The nanobody in this study covered a patch on a tetrapyrrole methylase domain-containing protein from a Xanthomonadales bacterium, made up of the end of a helix and several neighboring loops. All structures and binding outcomes here were predicted by computer, and none was measured.

Target: MTSEAAQASEVLYLGGDGSVPDGLYARLLEASSALIVLDVVDCKPVIDHLRMLARRQGQSIYSWSSQHGLASLREAGIAVPGSQRPADALRYVLQSNHFGIYLFPEVTANIYGQFGPQLRQVARALPGVDRKVVLMGSQIRLPAGLDALCSHLTLATRTAPRLRLRDGRWVI

Starting nanobody: EVQLVESGGGLVQAGGSLGLSCSASGLEEPIYSMGWYRQAPGKQREFVARIKYLGTINYADTVKGRFTISRDNAKNTVYLQMNSLKPEDTAVYYCSSRTFNGQEYWGQGTLVTVSS

The two are predicted to dock like this:
């Protein structure tokens, strides 16, 4: 019996100008799981938004790429040595206990072959652990056992508002 | 300078209740979370409860259903209501806070003793 019931996903909306909502960082930290799936069509605006926060306010945020590994969004030119493979990056995250948000943008379909068992270790973090690993992209698919251990967020375009009476409500 | 001050500790009989509070002052950075840890003699400090900025609450399994964390944002104060206390709950209880950039602060601790 396959259970393909849609995982509940918290939905946040892009602004009318495509801007990333100011509350995204807090929602990532608030997630109940240490492993977050962020469903978003374009990762670049999200990364740019979080970089600005990190640079201006000091938030501990890293973004992974195969070319640079885990790169700090707070300090230009700073990256974790030897983290160009996803499994090595996750091993660093698990071993360091460093507070922060670790972004893995544009996740590919071969996620398990690249990330290995460390993803499950991240998802099973004890309640006191504060760091977050964020898998970002569109149509991310995880095995059901792992998927059920994740927090799910969607960053979507705004739908047309329902028209309502004036009074702080939308009007048709 | 950030200071966290705990209060409410004391001696209580098993099965009893006790309320702890923790006030933060001198805040230079926004607080992301506040919570409680405890350390019994000869043991490592262990997580008890945390309340996060948007209201998410975490409890250690050993206290779920008996302890309740709450907060008053206007006063930068977090509370821990401890019910159905057991001798195993005897410990120094520490308040902790973490700012959005990861800086962690600790209070001096308050002793809770649960007698059998």
């Amino acid at each position: 019996m396959t259970s393909e019931a849609a995982q509940a996903s918290e939905v946040l909306y892009l602004g009318g100008d495509g801007s990333v909502p100011d509350g995204l960082y807090a929602r990532l930290l608030e997630a109940s799981s240490a492993l977050i799936v962020l469903d978003v069509v374009d990762c670049k605006p999200v990364i740019d938004h979080l970089r600005m926060l990190a640079r201006r306010q000091g938030q501990s945020i890293y973004s992974w790429s195969s070319q640079h590994g885990l790169a700090s969004l707070r300090e230009a030119g700073i990256a974790v040595p030897g983290s160009q493979r996803p499994a090595d990056a996750l091993r660093y995250v698990l071993q360091s206990n460093h507070f922060g948000i670790y972004l893995f943008p544009e996740v590919t379909a071969n996620i398990y072959g690249q990330f290995g068992p460390q993803l499950r270790q991240v998802a099973r973090a004890l309640p006191g652990v504060d760091r977050k690993v964020v898998l970002m992209g569109s149509q991310i698919r995880l095995p059901a056992g792992l998927d059920a251990l994740c927090s799910h967020l969607t960053l979507a375009t705004r739908t047309a508002p329902r028209l309502r009476l004036r009074d702080g409500r939308w009007v048709i | 300078e950030v200071q966290l001050v705990e209060s409410g500790g004391g001696l209580v009989q098993a099965g009893g209740s006790l309320g702890l509070s923790c006030s933060a002052s001198g805040l230079e950075e926004p607080i992301y979370s506040m919570g409680w840890y405890r350390q019994a003699p000869g043991k490592q400090r262990e997580f008890v409860a945390r309340i996060k900025y948007l209201g998410t609450i975490n409890y250690a399994d050993t206290v779920k259903g008996r302890f309740t964390i709450s907060r008053d944002n206007a006063k930068n104060t977090v509370y821990l209501q401890m019910n159905s206390l057991k001798p195993e709950d005897t410990a120094v209880y520490y308040c902790s806070s973490r700012t959005f950039n990861g800086q962690e602060y600790w209070g001096q601790g308050t002793l809770v003793t649960v007698s059998s």

Residues are numbered sequentially along each chain, with no antibody numbering scheme. At the start, the binder's CDR2 gripped target E30 at the helix end, while Y32 in CDR1 lay against target L29. Framework F47 and CDR2's R50 covered the target's P127 and G128. From CDR3, R98 formed a salt bridge with target D130, and F100 rested on target Y25 and L29.

The first mutant carried N58D and T99G, and the call was that predicted binding stayed about flat. In CDR2, N58 had only grazed target P127, and aspartate added just a brush with G128. In CDR3, T99 had lacked a steady partner, and glycine merely skimmed target F99. Both sites seemed peripheral, and the starting design was retained.

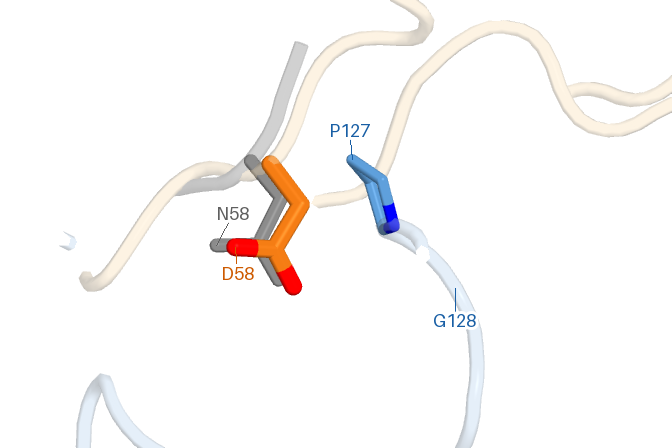
Binder N58D is shown near target P127 and G128, with the old side chain gray, the new one orange and target residues blue. Dashes in these pictures mark polar contacts in a single prediction; some don't hold up in repeat predictions, and the text doesn't count them.

Predicted binding with Y53R and N101T improved. CDR2 position 53 kept only a light touch on target E30, and CDR3 position 101 still leaned on target G58. The gains came nearby: binder K52 hydrogen-bonded to the backbone of target A31, T56 met target S32, and F100 reached target A26. Arginine may have suited the acidic E30, though neither mutation was tested alone. This became the best design so far.

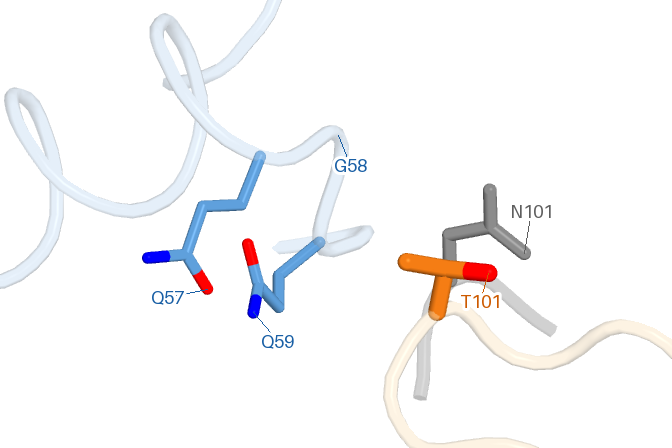
Binder N101T is shown beside target Q57, G58 and Q59.

When the binder carried Y32F, N58Y and T101S, its computed affinity fell sharply. Y32 had been hydrogen-bonding to target D130, N58 skimming target S32 and P127, and T101 resting on target G58. The mutant could not be placed reliably on the target, so no new contacts could explain the loss, and it was dropped.

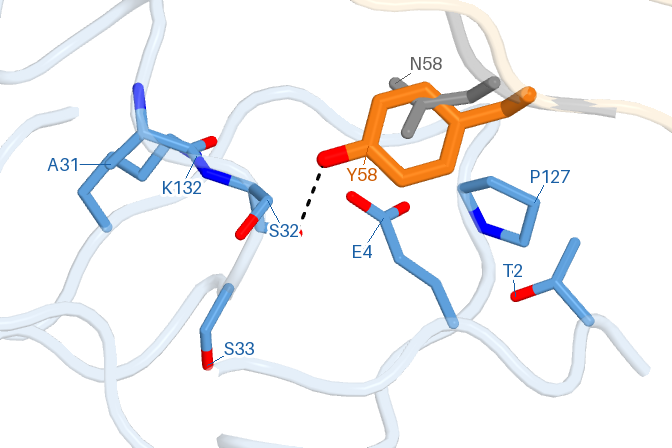
Binder N58Y is shown with target residues including S32, P127 and K132.

With Y32F, G55R and Y59M made, binding was expected to be better. Phenylalanine gave up the hydroxyl's bond to target D130 and lay against L29 and E30, while binder S33 took up a hydrogen bond to D130. In CDR2, R55 preserved glycine's backbone bond to E30, and M59 lost tyrosine's faint contact with P127. Binder R53 gained a backbone bond to E30, and N58 bonded to the backbone of target S32, although R50 released that of P127. The added hydrogen bonds plausibly explained the gain, and this became the best design so far.

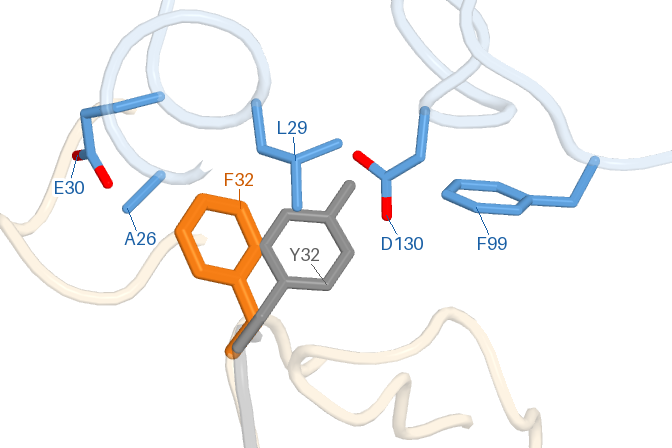
Binder Y32F is shown near target L29, E30 and D130.

For R50H and F100W, the call was that modelled binding went far down. R50, by then salt-bridged to target D130, became a shorter, mostly neutral histidine lying against P127. Tryptophan kept position 100's backbone bond to target Y25 and added contact with that residue, but binder residues 53, 55 and 56 lost their backbone bonds to E30. The lost charge pair and a loosened CDR2 probably outweighed the larger ring, and neither mutation was kept.

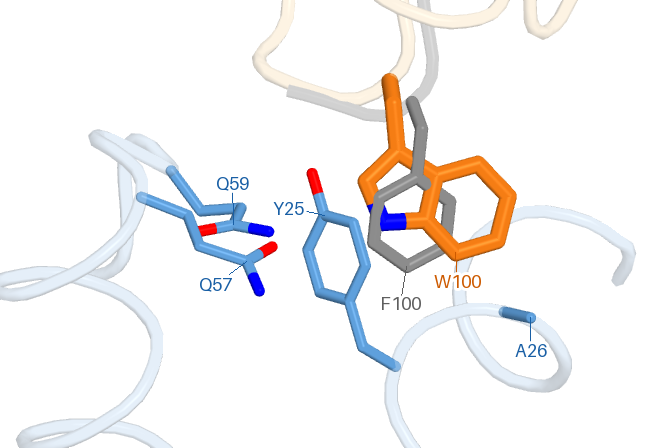
Binder F100W is shown beside target Y25 and A26.

Predicted binding with F32Y, T99D and T101N worsened greatly, and the mutant was discarded. F32 had covered target L29 and E30, whereas T99 had no steady partner and T101 made only glancing contacts. No dependable complex emerged, and those modest CDR3 contacts did not explain so large a drop.

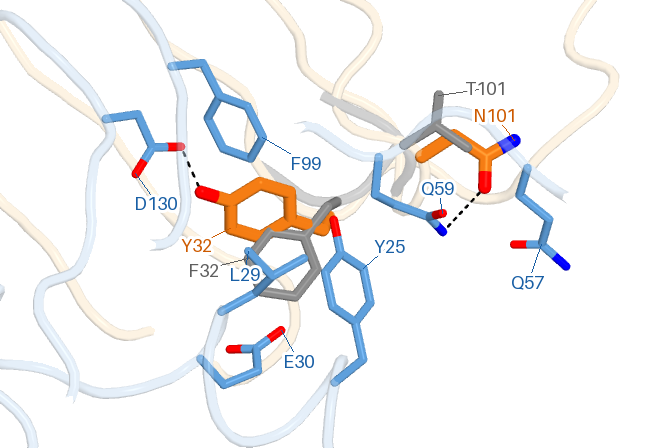
Binder F32Y and T101N are shown with target residues including L29, E30, Q57 and Q59.

Given K52R, R98I and G102Q, the binder's expected affinity fell steeply, so all were set aside. K52 had bonded to the backbone of target L29 and A31, R98 had paired with D130, and CDR3's G102 had skimmed target F99. The new binding mode was uncertain. Isoleucine cannot form a salt bridge, however, and arginine may have fitted lysine's site poorly.

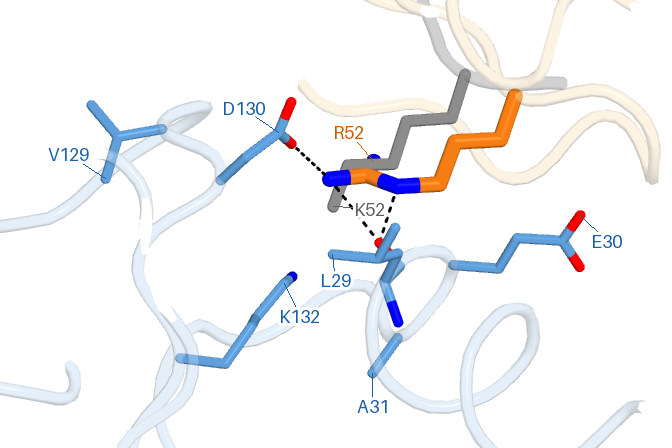
Binder K52R is shown near target L29, E30, A31 and K132.

If F32Y, R53S and N58D were made, binding was predicted to be comparable. Tyrosine kept contact with target L29 and bonded to its backbone, while S53 lost the backbone bond to E30 and D58 the bond to target S32. Binder S33 let go of D130, but R50 regained the backbone of P127. These exchanges seemed roughly to cancel, and the best design so far stood.

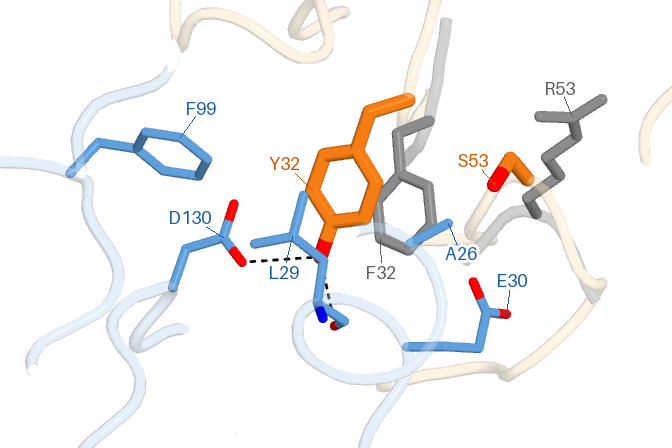
Binder F32Y and R53S are shown near target A26, L29, E30 and D130.

The call for F32L, N58F and M59Y was a large fall in predicted binding, and none was adopted. The mutations removed the ring lying on target L29 and the amide bonded to target S32; M59 had held nothing steadily. No trustworthy placement was found. As with N58Y, an aromatic at position 58 accompanied the drop, hinting that bulk fitted badly there.

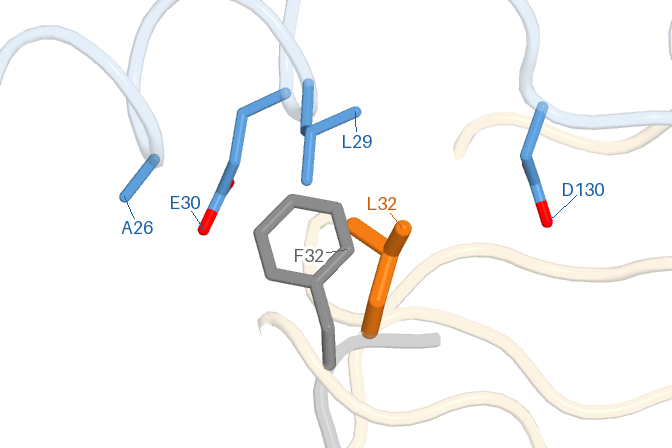
Binder F32L is shown beside target L29 and E30.

Computed binding with R50Y and F100S worsened markedly, and this pair was also dropped. Tyrosine could not supply R50's charge to target D130, and serine offered little to replace the ring against target A26. Either loss might have mattered, but the complex was too uncertain to tell.

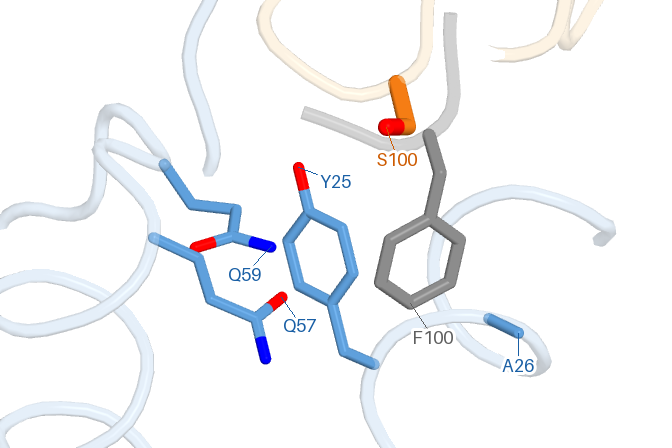
Binder F100S is shown near target Y25 and A26.

When the binder carried F32Y and R53Y, its predicted affinity fell a long way. Y32 again bonded to the backbone of target L29, while Y53 only brushed E30. Binder R50 engaged P127 and G128, but both it and S33 lost their bonds to D130. The comparable F32Y mutant with S53 and D58 had not lost that salt bridge, which may explain the difference. The best design so far was unchanged.

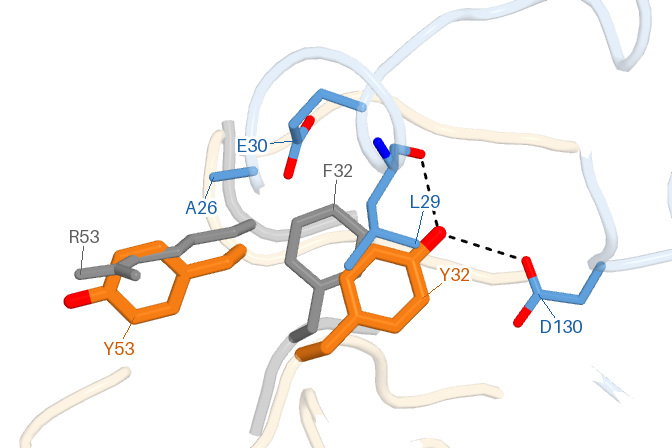
Binder F32Y and R53Y are shown with target A26, L29, E30 and D130.

With R53K, R98N and F100L made, binding was expected to be much poorer, and the mutant was passed over. It had no reliable modelled position. Lysine conserved the charge near target E30, so likelier causes were the loss of R98's salt bridge to D130 or of F100's ring beside the target helix.

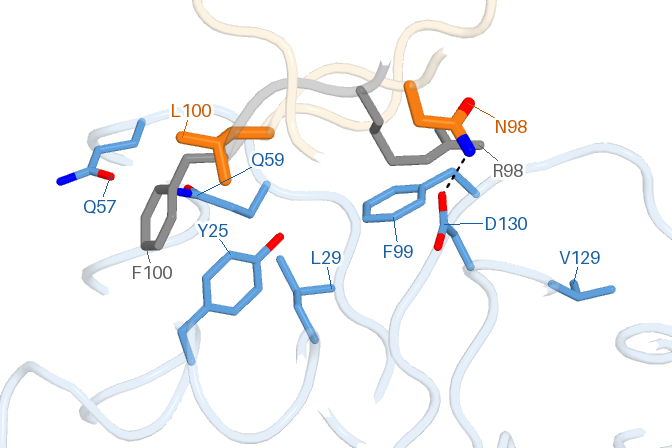
Binder F100L and R98N are shown with target residues including Y25, F99 and D130.

For S33Y and K52H, the call was that predicted binding went sharply down, and neither was retained. In CDR1, a bulky ring replaced the small serine bonded to target D130. Histidine probably lacked lysine's reach to the backbone of target L29 and A31, although no credible complex was available to check.

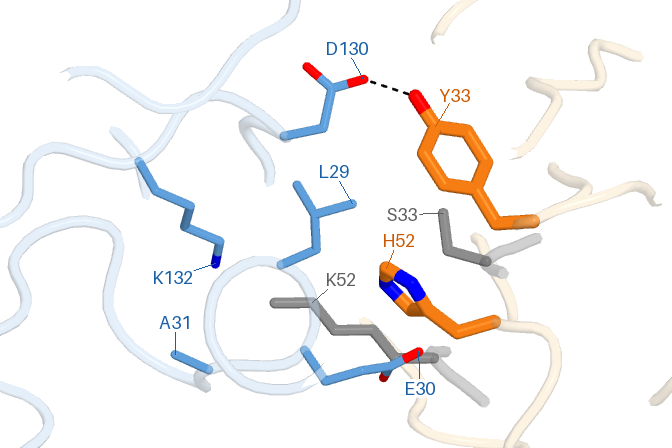
Binder K52H and S33Y are shown near target L29, A31 and D130.

Modelled binding with F32L and R55K worsened, and the best design so far remained. Leucine still lay against target L29 and E30, but K55 had no steady contact, and binder R53 and T56 also lost hydrogen bonds to E30. Either mutation could have shifted CDR2 away from the helix.

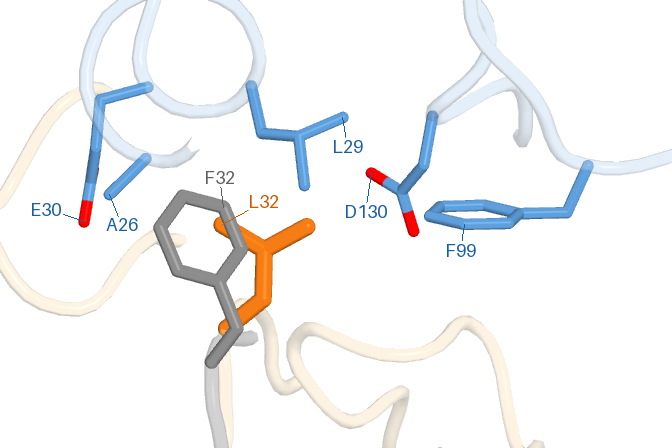
Binder F32L is shown with target residues including L29, E30 and D130.

Given K52W and T56R, the binder's computed affinity fell heavily, and both were rejected. K52 had held the target backbone at L29 and A31, while T56 had bonded to both the backbone and side chain of E30. The mutant's placement was unresolved, but larger side chains may have crowded this snug polar site.

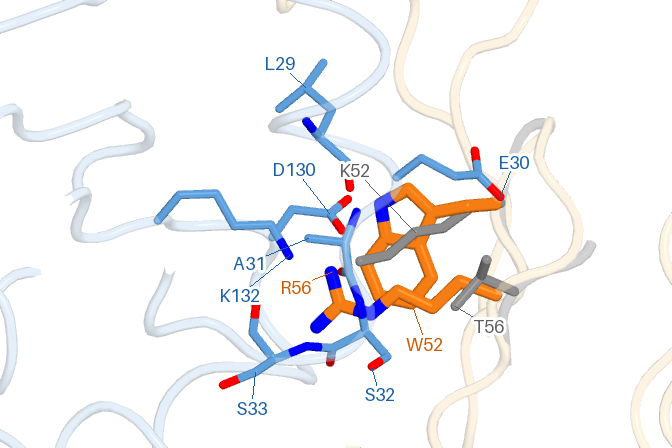
Binder T56R and K52W, laid onto the earlier design's pose, are shown near target L29, E30, A31 and S32.

If R53K and L54Q were made, binding was predicted to be better. Both CDR2 positions kept their backbone bonds to target E30, and Q54 still lay against it while losing leucine's contact with R27. A polar side chain may have suited these charged surroundings, but no new contact explained the gain. Both mutations were carried forward.

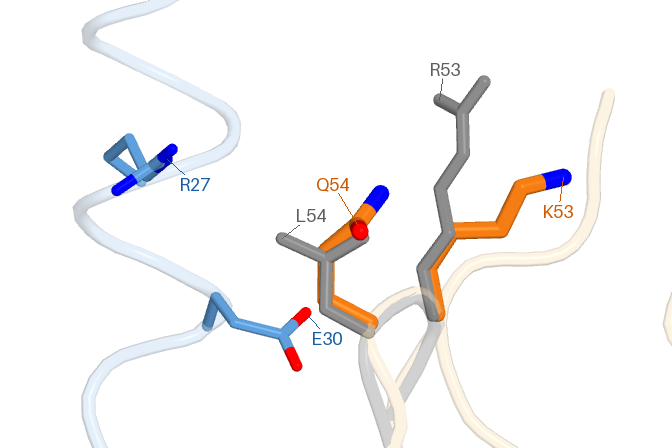
Binder L54Q and R53K are shown beside target R27 and E30.

That mutant was the best overall, differing from the start by Y32F, Y53K, L54Q, G55R, Y59M and N101T. Its predicted binding was far better than the starting design's, with moderate confidence in the modelled interface.

Final nanobody: EVQLVESGGGLVQAGGSLGLSCSASGLEEPIFSMGWYRQAPGKQREFVARIKKQRTINMADTVKGRFTISRDNAKNTVYLQMNSLKPEDTAVYYCSSRTFTGQEYWGQGTLVTVSS

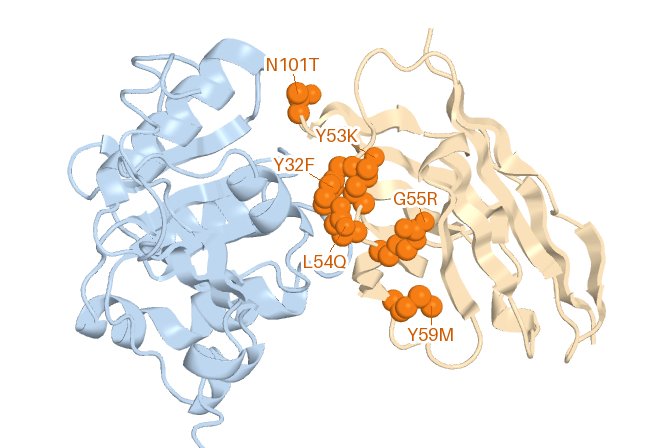
The final complex is shown with the target pale blue, the binder pale orange and the side chains that differ from the start as orange spheres.

For this target, the predictions favored a CDR2 whose backbone at positions 53 to 56 held target E30, with basic side chains at 53 and 55, glutamine at 54 and a small threonine at 56. They favored lysine at binder position 52 for the target backbone at L29 and A31, and arginines at 50 and 98, with serine at 33, for target D130. Phenylalanines at binder positions 32 and 100 suited the helix, and F47 covered target P127 and G128.

They disfavored replacing binder R50, K52, R98 or F100, shrinking 32 to leucine, or adding bulk at 33, 56 or 58. Because mutations always came in groups, these preferences remain inferences about individual positions.